# Side-chain preferences of a nanobody against a *Helicobacter pylori* winged helix regulator

A glutamate lies among the leucines of one helix in this winged helix family transcriptional regulator from *Helicobacter pylori*, placing a negative charge beside a nonpolar surface. That helix, a neighbouring strand and nearby loops formed the site addressed by a nanobody (VHH). All structures here were modelled, so every effect on binding is a prediction rather than a measurement.

Target sequence: MNVKGKKEILAPKTAQLLEYFLEHKGQIISSQALENNLWEQAIDDSTLRTYIKVLRKLLGKDCIETHKGVGYRFNPL

Starting nanobody: QVQLVESGGGLVQAGGSLRLSCTASGRTASSYDMAWFRQAPGKEREFLATVKSSNGKTYYMDSVKGRFTISRDKGKNTVYLQMDSLKPEDTAVYYCTALRLSGDYEIYWGQGTQVTVSS

Co-folded model of the target and the binder:
Amino acid sequence: MNVKGKKEILAPKTAQLLEYFLEHKGQIISSQALENNLWEQAIDDSTLRTYIKVLRKLLGKDCIETHKGVGYRFNPL
Amino acid sequence: QVQLVESGGGLVQAGGSLRLSCTASGRTASSYDMAWFRQAPGKEREFLATVKSSNGKTYYMDSVKGRFTISRDKGKNTVYLQMDSLKPEDTAVYYCTALRLSGDYEIYWGQGTQVTVSS
Repeated sequence: MNVKGKKEILAPKTAQLLEYFLEHKGQIISSQALENNLWEQAIDDSTLRTYIKVLRKLLGKDCIETHKGVGYRFNPL
Repeated sequence: QVQLVESGGGLVQAGGSLRLSCTASGRTASSYDMAWFRQAPGKEREFLATVKSSNGKTYYMDSVKGRFTISRDKGKNTVYLQMDSLKPEDTAVYYCTALRLSGDYEIYWGQGTQVTVSS
């Protein structure tokens, strides 16, 4: 990882998703709830998966747990 | 702009303790959430813990919960990571991070400090 001594700027939706996950730490959040709370229009699950991938690169792969067919959980306990 | 300086890393035997410090400087440094990440050789960077600027609430990943404690001084310009019951798998470079997830969405990274836990 090549970020030491660096400033980064997150895309606004990526930052919003991270903030939402922090506020709901430890909860399984449905894909629909994530989509409805963060996007004002319907999006497909593939768009959400792209943002989850970005967050996993930022935070580490184990920070966000996939619950197949349901949604995601930040800080899997 | 925020600048971050970590210190306190070193070599320690398994079961031991270390306290990392990170001093944040800059005009609005106290308004940032502070966090610790680590990266072991050949592995992806891993978020460990954060403390929110607004209310001081702390969040920990399961891998360090109960062993590591994040805290922030009353001036909010220094954050600490107390690391107890250290294991060889805790060996990594530890990074201090300042995050602002509203407004300008900035993330600042420190230079890193090496922690090596021998068996």

Residues are numbered sequentially along each chain, not by an antibody scheme. In the starting model, the binder's CDR3 ran along the target strand and reached the helix around E19, while CDR2 approached target L22 and K25. Each trial altered the baseline, the best design up to that point.

## Trial 1

L101→V, in CDR3, ranked far below the starting design. The leucine had rested against A15, L18 and E19 of the target helix, whereas the valine variant could not be placed reliably. A shorter, β-branched side chain probably could not reach the same surface.

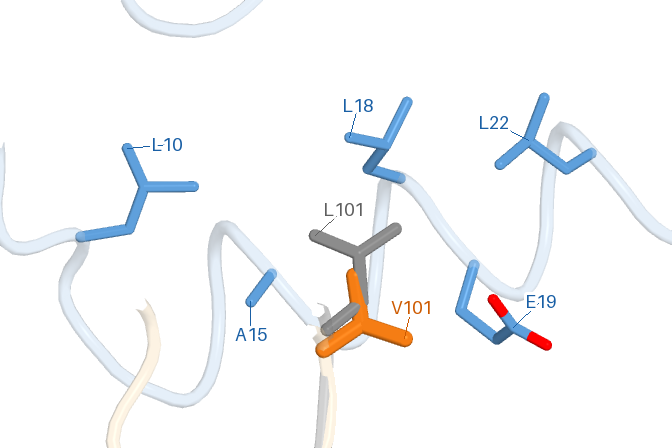
L101→V beside target A15, L18 and E19, with the old side chain gray, the new one orange and target residues blue. The close-ups each come from a single predicted structure, whose polar contacts are dashed; the text counts only contacts that most of the models share.

## Trial 2

With Y105→T in CDR3, predicted affinity was lower. Threonine kept the backbone hydrogen bond to target L10 and the contacts with L10 and A15, but no longer reached P12. Binder L101 also lost target L18. Aromatic rings sit well against proline, which may explain the preference for tyrosine.

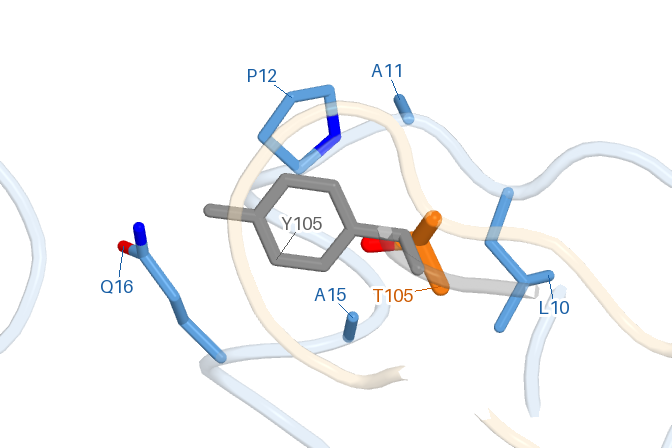
Y105→T near target L10, P12 and A15.

## Trial 3

E106→V, also in CDR3, was predicted to stabilize the complex and entered the baseline. Valine gave up a salt bridge with target K7 but still lay against that lysine, and binder W109 shifted its side-chain packing from target E8 to K6. The contacts alone do not explain the gain. Valine favors extended backbone conformations, however, and may have supported the pairing of CDR3 with the target strand.

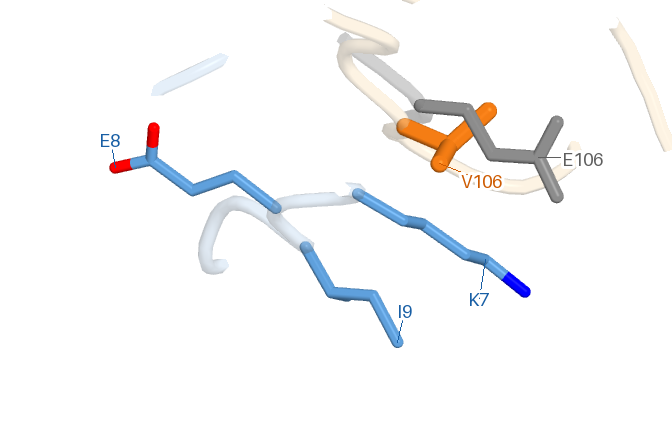
E106→V alongside target K7, E8 and I9.

## Trial 4

K52→R/S102→T/G103→Y scored far above the baseline, and all three changes were carried forward. In CDR2, arginine preserved the salt bridge to target E19 and added contact with L22, consistent with a long side chain serving both a charge and a nonpolar neighbour. In CDR3, T102 only grazed E19, and Y103 found no lasting partner.

The framework also engaged further: binder R45 hydrogen-bonded to the backbone of target K57, F47 met target P76, and Y60 formed a backbone hydrogen bond with target L77. This trial alone could not apportion the credit.

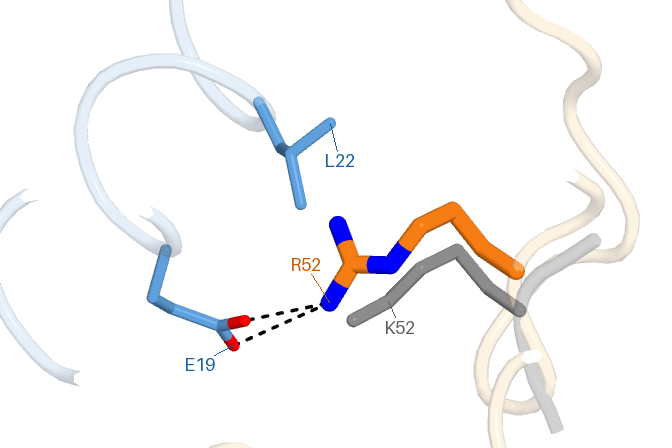
K52→R next to target E19 and L22.

## Trial 5

T58→V/D104→H/Y108→F was predicted to destabilize the complex greatly. In CDR2, position 58 lost its hydrogen bond to target K25. In CDR3, H104 lost the aspartate's faint contact with target I9, while F108 still lay against K7. Binder R45 also released the backbone of target K57 and L58. These polar losses may have mattered, but no single change could be blamed.

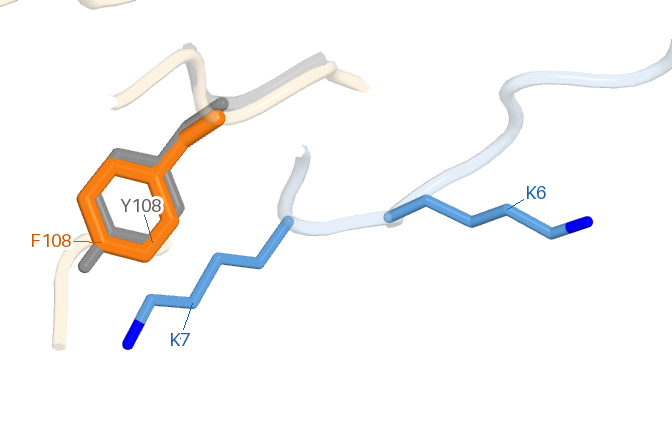
Y108→F beside target K6 and K7.

## Trial 6

Predicted affinity was much lower for Y59→W/L101→F/Y108→T. Tryptophan in CDR2 lost the tyrosine's hydrogen bond to the target L22 backbone and its contacts with L22 and P76, lying instead against K25, F74 and N75. F101 kept the leucine's helix contacts and added L22, and T108 retained K7. The framework contacts gained in trial 4 disappeared, suggesting that the larger rings displaced the binder.

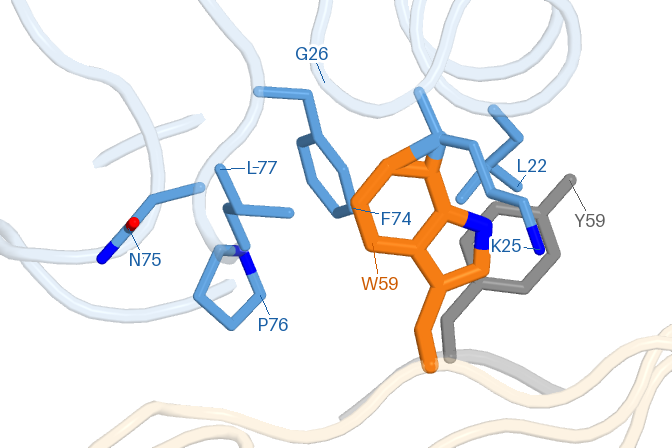
Y59→W among target L22, K25, F74, N75 and P76.

## Trial 7

The reversion R52→K ranked lower than the baseline. Lysine still formed a salt bridge with target E19 but lost L22. The bonds from binder Y59 to target L22 and from binder R45 to target K57 also went, as did the contact of binder F47 with target P76. Arginine thus accounted for at least part of the gain in trial 4, apparently by offering more than charge.

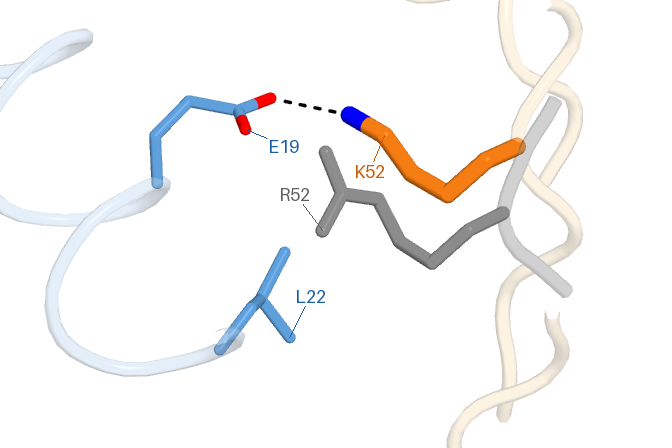
R52→K facing target E19 and L22.

## Trial 8

Y59→L/V106→K/I107→D scored far below the baseline. No dependable arrangement of the complex emerged, so any explanation rests on the earlier contacts. Leucine lacked the hydroxyl for bonding to target L22, lysine would have faced the like charge of target K7, and aspartate put a charge where CDR3's isoleucine had met target L10 and L58. Each was a plausible liability.

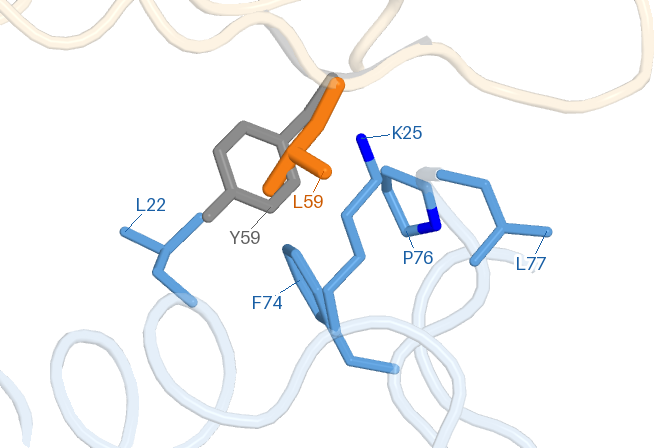
Y59→L near target L22, K25 and P76, with the variant laid onto the earlier design's pose.

## Trial 9

R52→W/Y59→G/Y105→R was predicted to destabilize the complex severely. Tryptophan touched target L22 and K25 but could not form the salt bridge with E19, and glycine left only glancing contact with P76 and L77. R105 stayed against target P12 and A15 and bonded to the L10 backbone. Losing both CDR2 anchors probably outweighed what CDR3 retained.

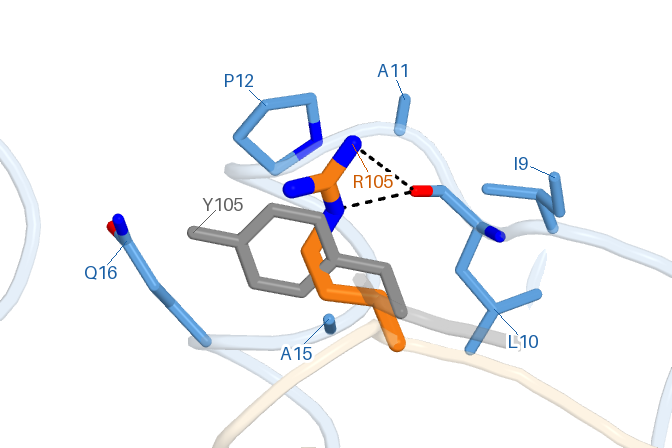
Y105→R beside target L10, P12 and A15.

## Trial 10

L101→G/D104→E/I107→R ranked far lower. The model could not settle on a binding position. Glycine removed the side chain covering target A15 and L18, and arginine brought charge to the nonpolar surface of target L10 and L58. These seem likelier causes than the conservative change at 104, which had scarcely reached target I9.

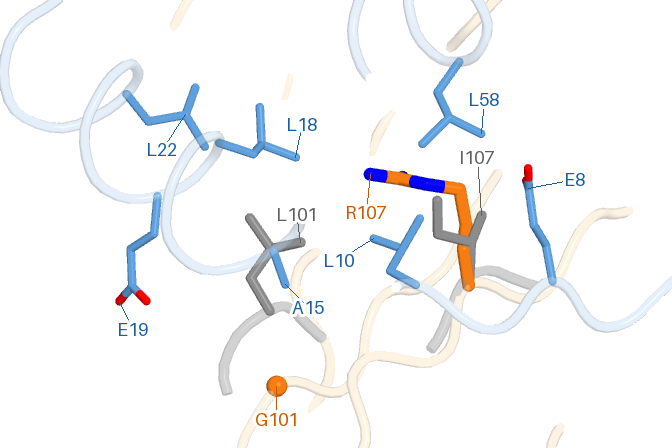
I107→R and L101→G near target L10, A15, L18 and L58.

## Trial 11

For Y59→M/Y105→L/Y108→E, predicted affinity was far lower. Methionine stayed against target L22 and K25 but lost the hydrogen bond and traded P76 for L77. L105 exchanged target P12 for L18, and E108 touched target K7 without forming a salt bridge. Binder I107 also lost target L10. Nonpolar bulk apparently did not replace the tyrosines at 59 and 105, although their effects were not separated.

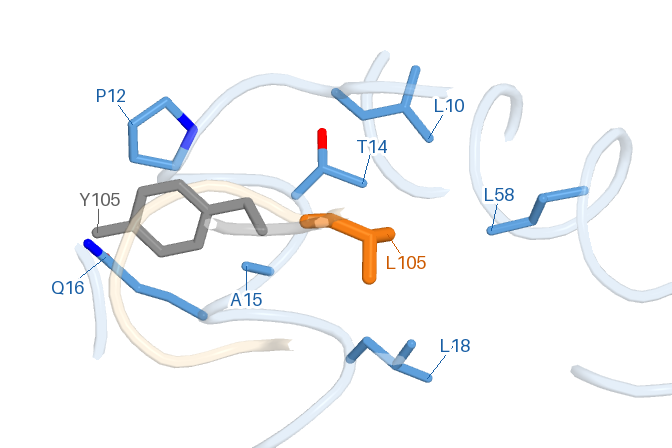
Y105→L among target L10, P12, A15 and L18.

## Trial 12

L101→T alone scored far below the baseline. Threonine kept target A15 and gained a hydrogen bond to E19, but lost L18, and the framework contacts gained in trial 4 vanished. Like valine, it is short and β-branched, and the new polar bond apparently could not compensate for reduced nonpolar coverage.

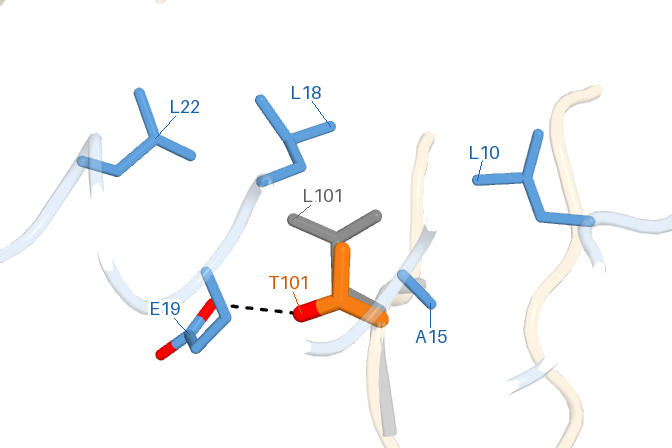
L101→T against target A15, L18 and E19.

## Trial 13

L101→V/T102→E/Y108→V was predicted to be strongly destabilizing. The variant had no trustworthy placement on the target. Valine at 101 had produced the same result alone in trial 1 and may have sufficed here. The glutamate could also have repelled nearby target E19, while the effect of a smaller side chain beside target K7 remained unknown.

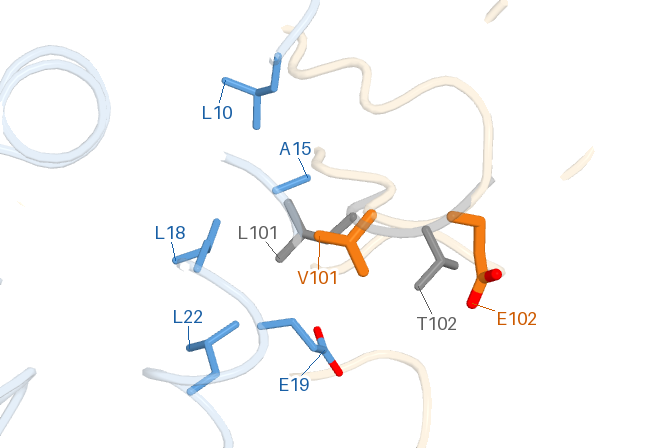
L101→V and T102→E near target A15, L18 and E19.

## Trial 14

L101→M/Y105→R/Y108→F ranked lower than the baseline. Methionine kept target A15 and L18 and exchanged E19 for L10. R105 retained the tyrosine's partners, and F108 remained against target K7, but binder R45 lost its bonds to target K57 and L58. The decline was milder than with valine or threonine at 101, perhaps because methionine preserved nonpolar reach.

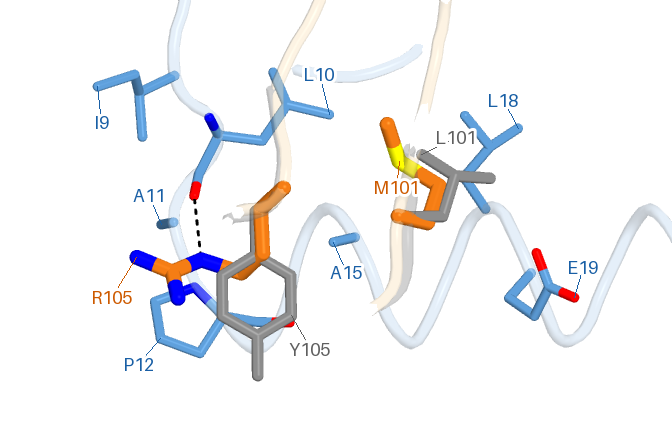
Y105→R and L101→M beside target L10, P12, A15 and L18.

## Trial 15

Predicted affinity was lower with L101→Y/D104→P/I107→V. Tyrosine touched target L18 and E19 but not A15, and proline, like the aspartate, only brushed I9. V107 kept the backbone bond to target E8 and contact with L10, yet fell short of L58. Binder R52 also lost target L22. The size changes at 101 and 107 may both have loosened the fit.

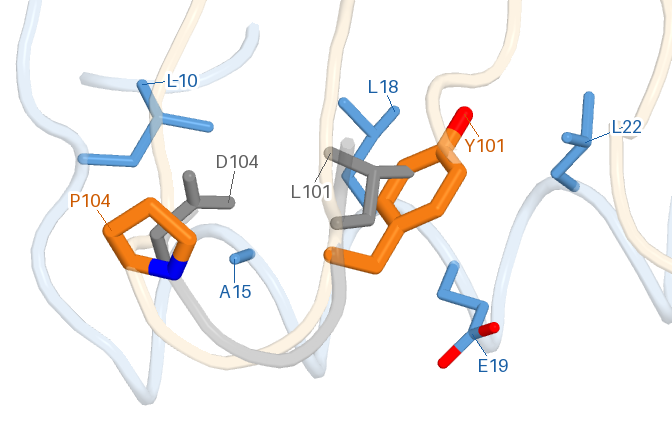
L101→Y and D104→P near target A15, L18 and E19.

## Trial 16

L101→R was predicted to destabilize the complex sharply. Although target E19 offered a possible salt bridge, no credible bound arrangement was found. The surface formed by target A15 and L18 probably could not accommodate a long, charged side chain, so length alone did not substitute for leucine.

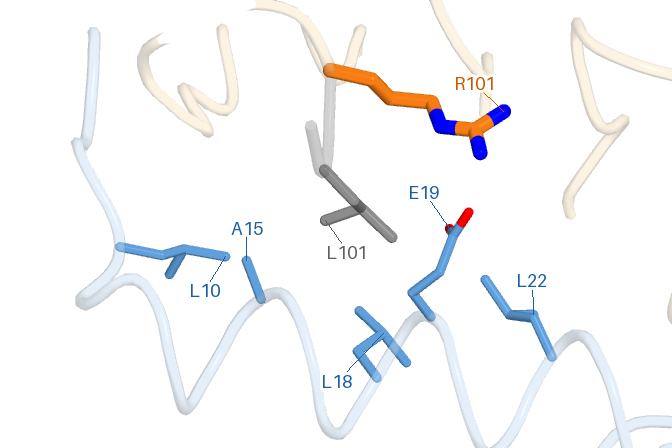
L101→R near target A15, L18 and E19, with the variant laid onto the earlier design's pose.

## Trial 17

R52→G/L101→G/Y108→N ranked far below the baseline. The binder's position was again unresolved. The glycines removed side chains that had engaged target A15, L18, E19 and L22, probably leaving little hold on the helix. Any effect of asparagine beside target K7 could not be distinguished.

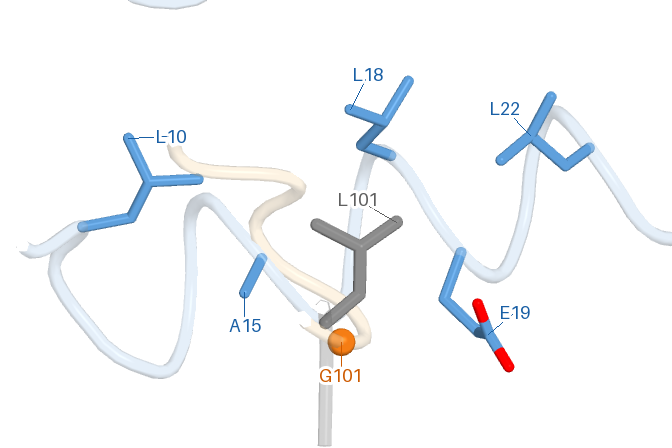
L101→G near target A15, L18 and E19, with the variant laid onto the earlier design's pose.

## What the target asks of a binder

The best design came from trial 4. It carried K52→R/S102→T/G103→Y/E106→V, ranked far higher than the start and had a confidently predicted interface.

Final nanobody: QVQLVESGGGLVQAGGSLRLSCTASGRTASSYDMAWFRQAPGKEREFLATVRSSNGKTYYMDSVKGRFTISRDKGKNTVYLQMDSLKPEDTAVYYCTALRLTYDYVIYWGQGTQVTVSS

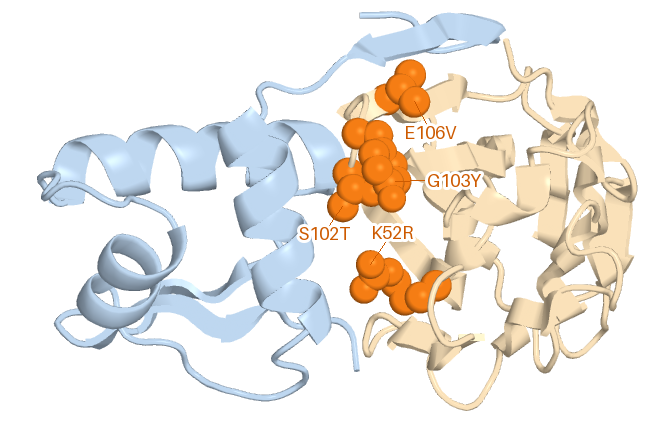
The whole final complex, with the target pale blue, the binder pale orange and side chains that differ from the start shown as orange spheres.

On the target helix, the predictions favored a medium-sized nonpolar side chain at binder position 101, against A15 and L18. No variant replacing that leucine matched it. They favored arginine at 52, serving both target E19 and L22, and tyrosine at 105 against target P12. Tyrosine at 59, bonding to target L22 and reaching P76, also appeared preferable, though it was changed only in combination.

Along the target strand, the models favored backbone pairing through binder residues 105, 107, 109 and 110, with valine over glutamate at 106. Isoleucine at 107 covered target L10 and L58, but it too was never tested alone. Framework R45, F47 and Y60 completed the interface at target K57 to L59, P76 and L77, and losses there often accompanied lower rankings.

The predictions argued against short or charged side chains at 101 and, less directly, against charge at 107 or removing the CDR2 anchors. A salt bridge or hydrogen bond was no guarantee of a better rank, and was best sought where nonpolar contact could be kept.